Antibody variants against a UPF0033 domain-containing protein

The target is a UPF0033 domain-containing protein from Actinomycetes: MSHVVDARGKRCPLPVIMLAKLAANQPPGTRIEVLADDPAAAVDIPAWCRMRGHTFVAAAGDAYTVELKG

The starting antibody Fv, with heavy (H:) and light (L:) chains each numbered sequentially: VH: QVQLVQSGAEVKKPGASVKVSCKASGYTFTDALINWVRQAPGQGLEWMGWISEYYGYPNYAQKVQGRVTMTADTSTSTAYMDLRSLRSDDTAVYYCAREQLFPQPEYDSVWGQGTTVTVSS VL: DIVMTQTPLSLSVTPGQPASISCKSSQSLLDLPGYYMLYWYLQKPGQPPQLLIYKASNRASGVPDRFSGSGSGTDFTLKISRVEAEDVGIYYCMQDLGLIYTFGQGTKVEIK

Backbone model:
């Protein structure tokens, strides 16, 4: 099944912190979907990917998909 | 190499506040959570919360919500835990502990030496 | 909050003999397939806690190979193959699966 972080109802930066905690435990190439309804997530999640060298794959509604790099 | 050095012991009266500091050294980046854990005399470990050094955002255990403020100063690499409205059952050793938020090949854990806070009349 | 229950709470061991400590969680600690967010700490007398085992089964840096962790789901075990005098102290399991972390009650290990 997909790796999902359900951060709906959480205000930023919690969605990004929750994503970061999950990502720290995963191998390179893992895809993670973050569900976030705080509008700041649309800025914060891509920024986090750039900071950590991860790939921001897609956004659709409340869902944000990232792919971890090593 | 990474060390957490905490402030010294405190003696306080009920109703007062205490602010414990936790200074990081050997620290090469601020992408960490600083966890605060306390231990009353003869008791187990109790998690109080964490603060994100990068975002300055705290997350508290429900039991201390409303009485605690955690902050971080990235310019001095120092985290703080401020506990207000002290009661005698807040008497404990208070520890800070570092938690990294990025992948690494080897997992390390770093704890401060502990700060004894005694609350008595 | 996830409740962490350790058994036994106290353990008296003859030097050189094995010891086993159980930790049970009120819900699965599985983060993703293959990763359990379960940790074992030892607190020696007068010292801060030190990490022994991370992610259920991995020894932390510098931890002797007589310590091993195992388990899955909600049931986890710390084993010491031969207890030495330096192993005395209180052992805690801990979980960090979500935003709220919890410790077990602790298991005091004594020699004799």
């Amino acid at each position: 099944m997909s790796h999902v972080v359900d951060a709906r109802g959480k205000r930023c930066p919690l969605p990004v912190i929750m994503l970061a905690k999950l990502a720290a435990n995963q191998p390179p190439g893992t895809r993670i979907e973050v569900l976030a309804d705080d509008p700041a997530a649309a800025v914060d999640i891509p920024a986090w990917c750039r900071m950590r060298g991860h790939t921001f794959v897609a956004a659709a509604g409340d869902a944000y998909t990232v792919e971890l790099k090593g | 190499q990474v060390q957490l050095v905490q402030s010294g012991a405190e003696v306080k009266k009920p109703g007062a506040s205490v602010k414990v500091s936790c200074k990081a050294s050997g620290y090469t980046f601020t992408d960490a959570l600083i966890n605060w854990v306390r231990q009353a005399p003869g008791q187990g470990l109790e998690w109080m919360g964490w603060i994100s050094e990068y975002y300055g955002y705290p997350n508290y255990a429900q039991k201390v919500q409303g009485r605690v403020t955690m902050t971080a100063d990235t310019s001095t690499s120092t985290a703080y835990m401020d506990l207000r409205s002290l009661r005698s059952d807040d008497t404990a050793v208070y520890y800070c502990a570092r938690e990294q938020l990025f992948p690494q090949p080897e997992y390390d854990s770093v704890w401060g030496q502990g700060t004894t806070v005694t609350v008595s009349s | 909050d996830i409740v962490m229950t350790q058994t036994p709470l106290s353990l008296s061991v003859t030097p050189g003999q094995p010891a086993s400590i159980s930790c049970k969680s009120s819900q699965s600690l599985l983060d993703l397939p293959g990763y359990y967010m379960l940790y074992w700490y030892l607190q020696k007398p007068g010292q801060p806690p030190q990490l022994l085992i991370y992610k259920a089964s991995n020894r932390a840096s510098g931890v002797p190979d007589r310590f091993s962790g195992s388990g899955s789901g909600t049931d986890f075990t710390l084993k010491i193959s031969r207890v030495e005098a330096e192993d005395v102290g209180i052992y805690y399991c801990m979980q960090d699966l979500g935003l709220i972390y919890t410790f077990g009650q602790g298991t005091k290990v004594e020699i004799k």

All structures and binding outcomes here are computed predictions, with no measurements behind them.

1. What does H:F102I do in CDR-H3, where H:Phe102 only grazes target Ala24 and Arg52? Prediction: The replacement is expected to enhance affinity, and this mutant becomes the reference. Isoleucine grazes the same residues, so the contacts do not explain the gain.

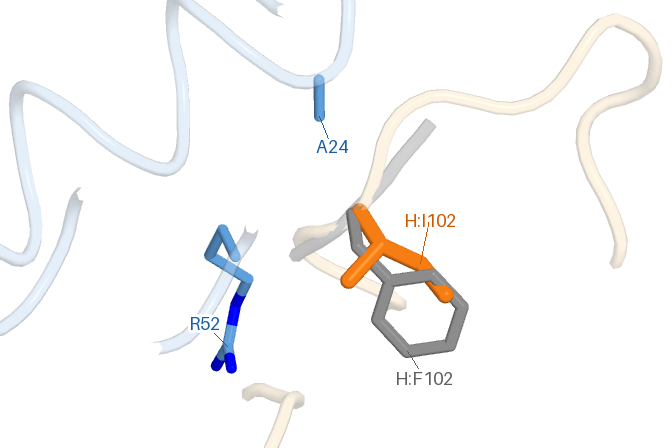
H:F102I beside target Ala24 and Arg52, with the old side chain gray, the new one orange and target residues blue. Each close-up shows one of several predicted models, with close polar atoms joined by dashes; some don't hold up in repeat predictions, and the text doesn't count them.

2. H:Leu101 rests against target Ala20 and Lys21, and L:Leu32 in CDR-L1 against target His3. What follows from H:L101E + L:L32I? Prediction: Predicted binding is reduced. Glutamate keeps Ala20 but loses Lys21, and isoleucine finds no steady partner. The H:Thr30 backbone gains a hydrogen bond to target Arg52, while L:Met37 and L:Lys55 release target Asn25. Partly burying a charge may be costly, but either replacement could be responsible.

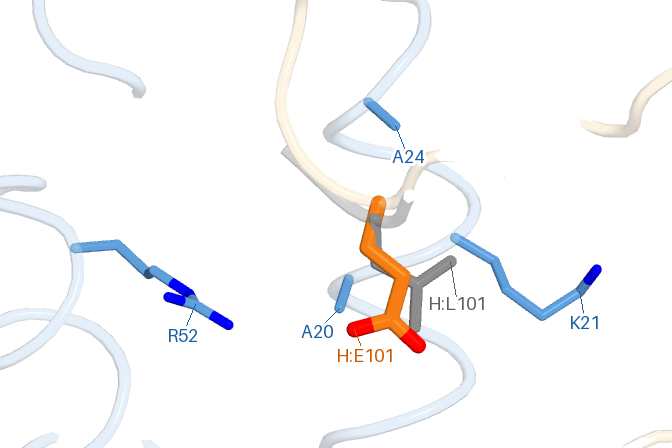
H:L101E with target Ala20, Lys21, Ala24 and Arg52.

3. How does L:D31L fare in CDR-L1, where L:Asp31 hydrogen-bonds to target Gln26? Prediction: It is predicted to destabilize the complex greatly. The mutant cannot be placed reliably on the target, so its contacts are unknown. Leucine's side chain cannot hydrogen-bond, which may contribute.

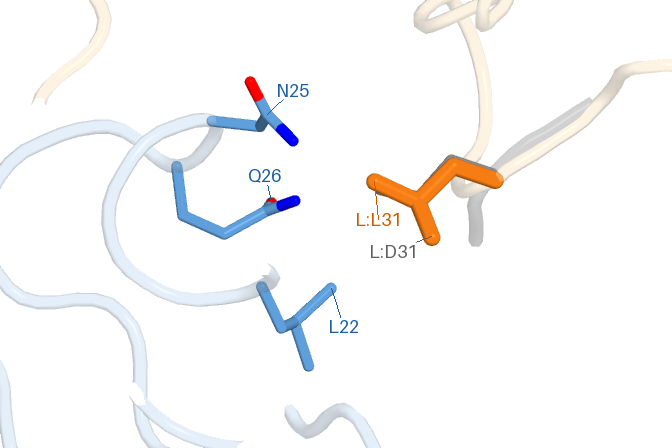
L:D31L laid onto the reference pose, with target Leu22, Asn25 and Gln26.

4. What if L:L32S shrinks the leucine lying against target His3? Prediction: Predicted binding is essentially unchanged, and the reference stays. Serine only brushes target His3, Val4 and Leu22, suggesting that the leucine's hydrophobic contact contributes little.

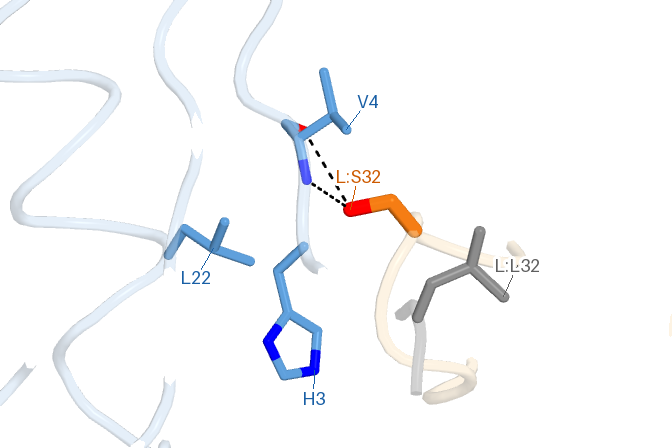
L:L32S with target His3, Val4 and Leu22.

5. L:Leu32 touches target His3, while L:Leu99 in CDR-L3 meets target Leu14. What comes of L:L32P + L:L99H? Prediction: The pair is expected to reduce affinity. A backbone hydrogen bond links the proline to His3, but the new histidine merely skims target Lys10, Leu14 and Met18. H:Trp50 picks up Leu14, and L:Met37 loses target Asn25. Polar histidine may suit this greasy patch poorly, though the proline's effect cannot be separated out.

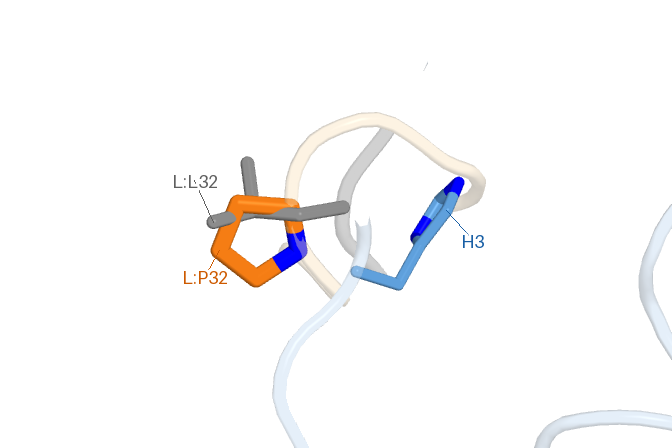
L:L32P with target His3.

6. L:Tyr101 in CDR-L3 lies against target Lys21 and hydrogen-bonds to it. What is the effect of L:Y101D? Prediction: Modelled binding stays about the same, and tyrosine is retained. Aspartate makes no lasting target contact, and L:Leu99 loses target Leu14. However, Lys21 gains a salt bridge with L:Asp96 and a hydrogen bond with the L:Gly98 backbone, while L:Asp31 bonds to target Asn25. These neighbors probably compensate.

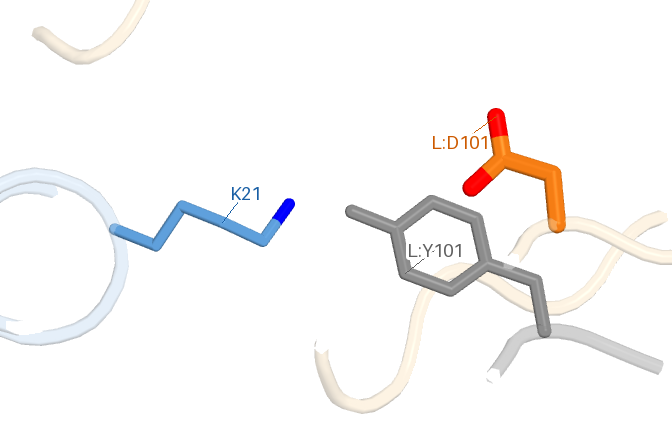
L:Y101D with target Lys21.

7. What happens when H:S52Y enlarges a CDR-H2 serine that scarcely reaches target Ile17? Prediction: The replacement is predicted to destabilize the complex. Tyrosine settles against Ile17, but H:Tyr55 loses its own contact there and L:Met37 leaves target Asn25. The added bulk seems to crowd an occupied site.

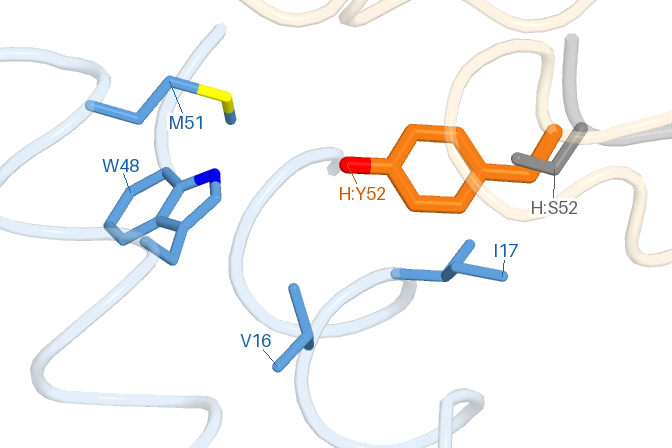
H:S52Y with target Val16, Ile17, Trp48 and Met51.

8. The ring of H:Tyr55 in CDR-H2 covers target Pro13, Val16 and Ile17. How does H:Y55R compare? Prediction: Lower affinity is expected. Arginine keeps Pro13 and forms a salt bridge with target Asp44, but gives up Val16 and Ile17. The charge pair apparently does not repay the lost hydrophobic cover.

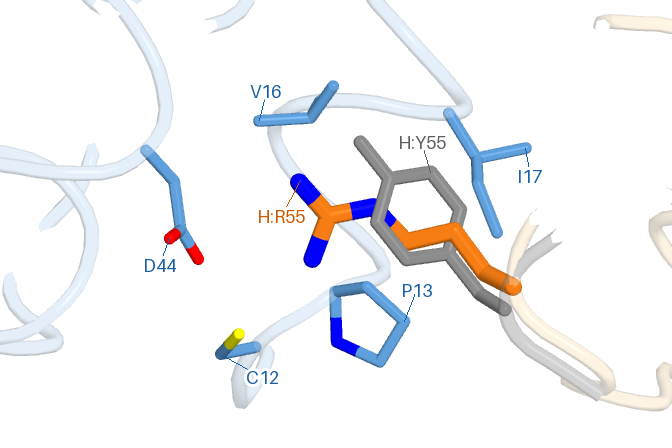
H:Y55R with target Cys12, Pro13, Val16, Ile17 and Asp44.

9. What about H:S52M, which puts a flexible side chain where serine lightly touches target Ile17? Prediction: Predicted binding is reduced. Methionine contacts Ile17 with no loss elsewhere, so the contacts offer no explanation. Together with the tyrosine mutant, it suggests that this position prefers a small residue.

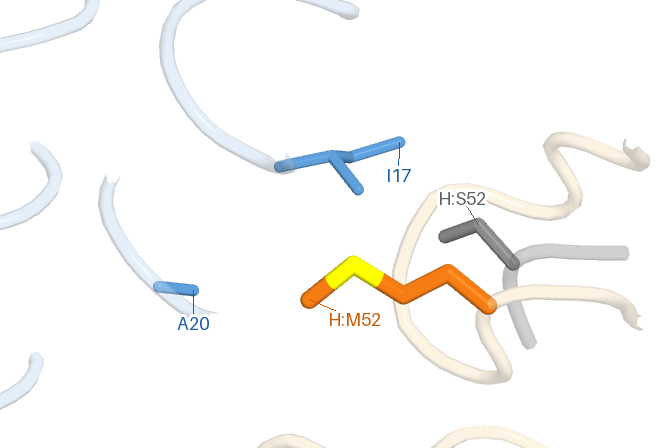
H:S52M with target Ile17 and Ala20.

10. H:Glu53 in CDR-H2 has no steady contact with the target. What does H:E53P do? Prediction: It is predicted to stabilize the complex greatly, making this mutant the new reference. Proline has no steady partner either, and L:Met37 loses target Asn25, so the contacts do not account for the result. Proline may stiffen the loop in a useful shape, or removing the charge may help.

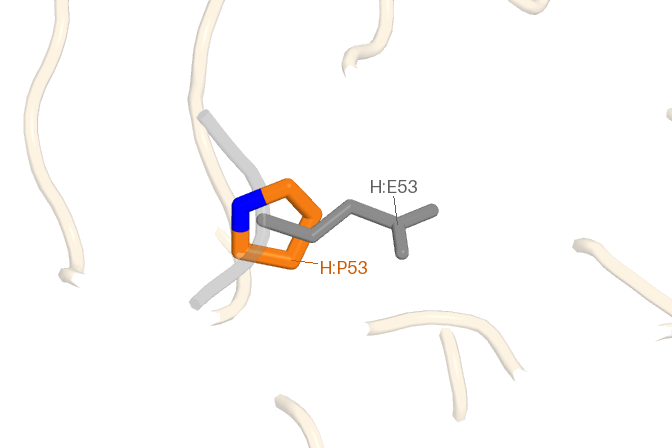
H:E53P, with no target residue close enough to draw.

11. In this reference, L:Asp31 just grazes target Leu22. How does L:D31L behave here? Prediction: Predicted binding is again sharply reduced, and no reliable pose emerges. The Gln26 hydrogen bond from mutant 3 is already absent, so it cannot explain both results. Aspartate may instead support the shape of CDR-L1.

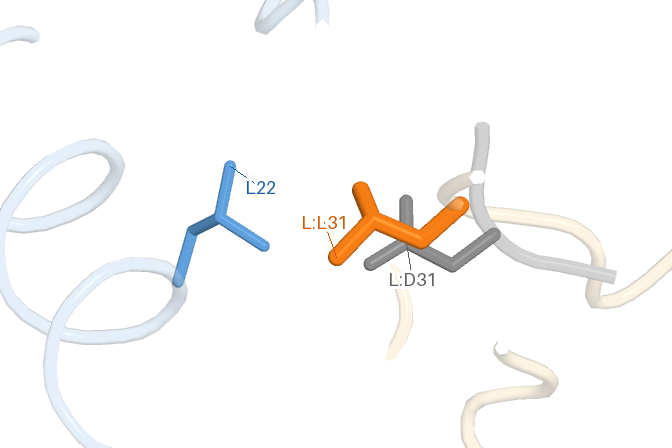
L:D31L with target Leu22.

12. What follows when L:Y101K replaces the tyrosine that hydrogen-bonds to target Lys21? Prediction: Expected affinity hardly moves, and the reference is kept. The new lysine sits near Lys21, where like charges should repel, but L:Asp96 gains a salt bridge to that target residue. As in mutant 6, this may offset the loss.

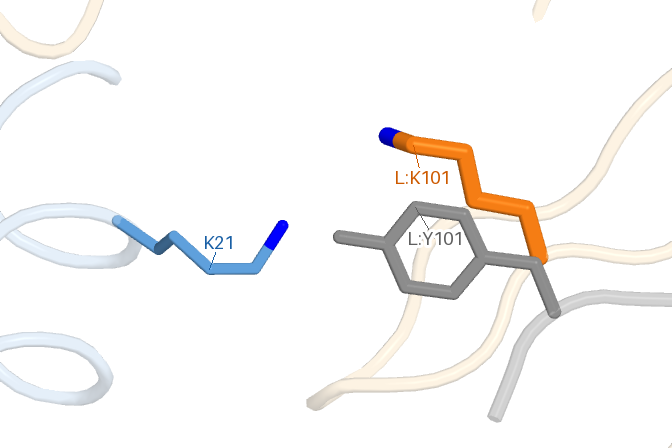
L:Y101K with target Lys21.

13. In CDR-H3, H:Leu101 contacts target Ala20 and Lys21, and H:Pro103 sits against target Ala24. Where does H:L101H + H:P103I lead? Prediction: A large drop in affinity is expected. Histidine shifts to Ala24, isoleucine moves to target Asn25 and Gln26, and H:Ser52 gains contact with target Ile17. The loop appears to slip along the target helix, though neither replacement can be blamed alone.

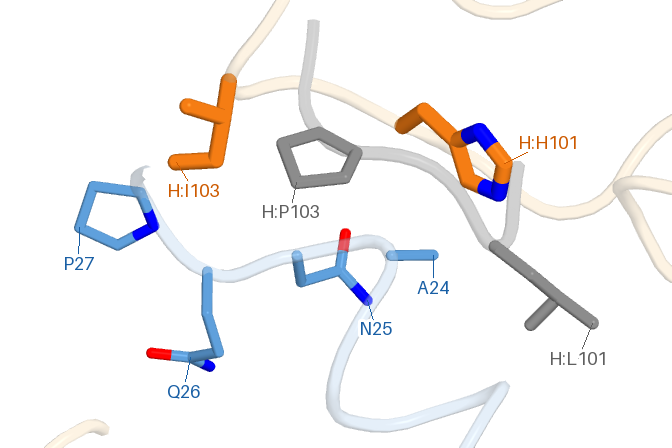
H:L101H + H:P103I with target Ala24, Asn25, Gln26 and Pro27, the old binder laid onto the new pose.

14. H:Tyr55 covers target Pro13, Val16 and Ile17, and H:Ile102 now leans on target Arg52. What does H:Y55F + H:I102F bring? Prediction: The pair is predicted to destabilize the complex severely. H:Phe55 keeps the same partners, and H:Phe102 touches target Trp48 as well as Arg52, leaving the drop unexplained by contacts. Mutant 1 suggests that restoring H:Phe102 carries a cost, but the missing tyrosine hydroxyl may also matter.

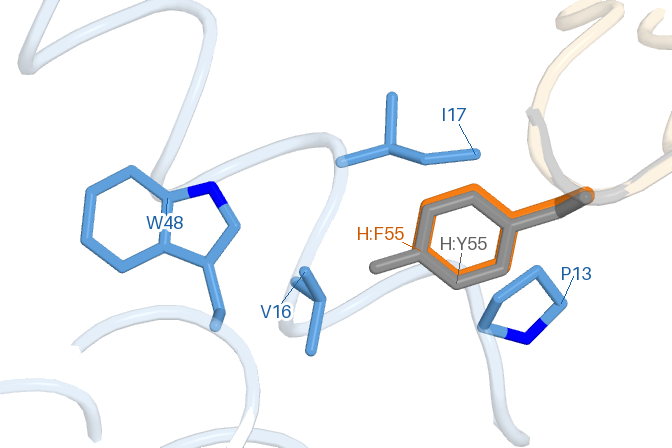
H:Y55F with target Pro13, Val16, Ile17 and Trp48.

15. In CDR-L1, L:Leu32 now meets target Val4, while L:Tyr35 skims target Asn25 and Gln26. How does L:L32S + L:Y35I fare? Prediction: Predicted binding is improved, and both replacements enter the reference. Serine hydrogen-bonds to Gln26 and isoleucine nestles against Asn25. New hydrogen bonds also join L:Asp31 to Asn25 and the L:Asp96 backbone to target Lys21. Serine alone is neutral on an earlier reference, so the gain may come from isoleucine or from the pair fitting this polar edge together.

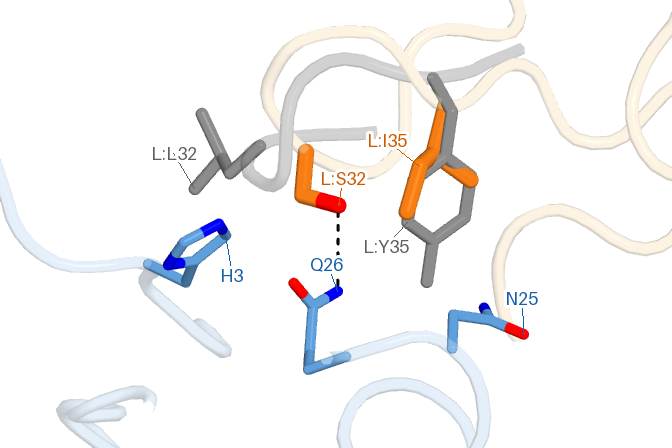
L:L32S + L:Y35I with target His3, Asn25 and Gln26, the old binder laid onto the new pose.

16. What if H:L101Y puts a ring where leucine meets target Ala20 and Lys21? Prediction: It is expected to reduce affinity greatly. Tyrosine keeps both partners, but the L:Gly98 backbone loses its hydrogen bond to Lys21. The larger side chain may disturb the fit around that lysine.

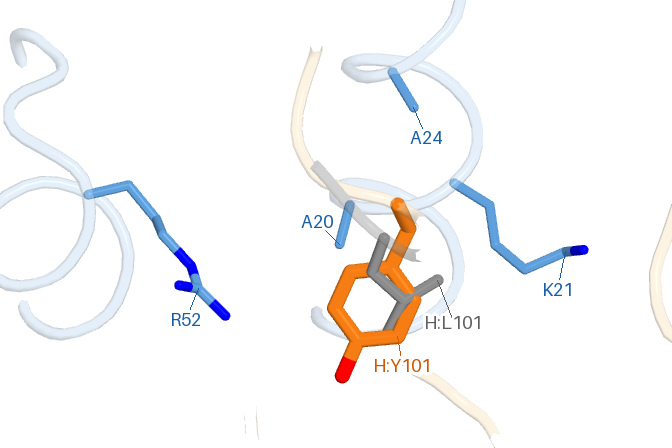
H:L101Y with target Ala20, Lys21, Ala24 and Arg52.

The best design carries H:E53P + H:F102I + L:L32S + L:Y35I. Its predicted binding is much improved over the start, and its interface is modelled with confidence.

Its sequence is: VH: QVQLVQSGAEVKKPGASVKVSCKASGYTFTDALINWVRQAPGQGLEWMGWISPYYGYPNYAQKVQGRVTMTADTSTSTAYMDLRSLRSDDTAVYYCAREQLIPQPEYDSVWGQGTTVTVSS VL: DIVMTQTPLSLSVTPGQPASISCKSSQSLLDSPGIYMLYWYLQKPGQPPQLLIYKASNRASGVPDRFSGSGSGTDFTLKISRVEAEDVGIYYCMQDLGLIYTFGQGTKVEIK

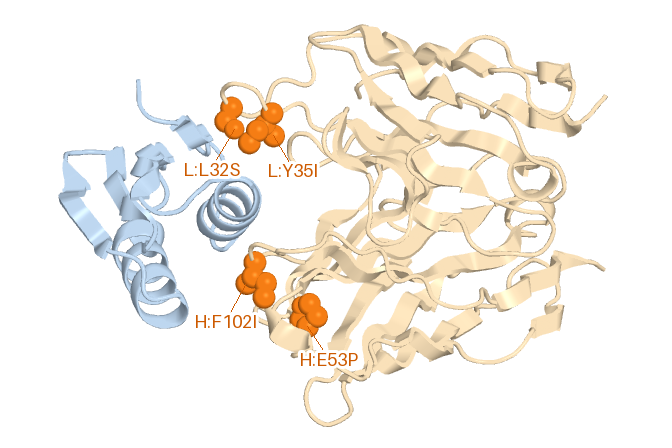
The whole final complex, with the target pale blue, the binder pale orange and side chains that differ from the start as orange spheres.

What does this target want from a binder? The predictions favor aromatic cover over target Pro13, Leu14, Val16 and Ile17, supplied by H:Trp50, H:Tyr55 and H:Tyr57, with nonpolar L:Leu99 reaching target Leu14 and Met18. They also favor surrounding target Lys21 with an acid at H:Glu99, a leucine at H:Leu101 and hydrogen-bond acceptors from CDR-L3, where L:Tyr101 is replaceable.

Toward the edges, target Arg52 pairs with acidic H:Asp31 and aliphatic H:Ile102, and target Ala24 meets H:Pro103. Target Asn25 and Gln26 take hydrogen bonds from L:Asp31, L:Ser32 and L:Lys55, with L:Ile35 and L:Met37 alongside. Proline is strongly favored at H:53 even without a steady target contact.

The predictions argue against bulk at H:Ser52, arginine at H:Tyr55, phenylalanine at H:Ile102, and especially leucine at L:Asp31 or tyrosine at H:Leu101. An added contact or salt bridge is not enough by itself to improve predicted binding.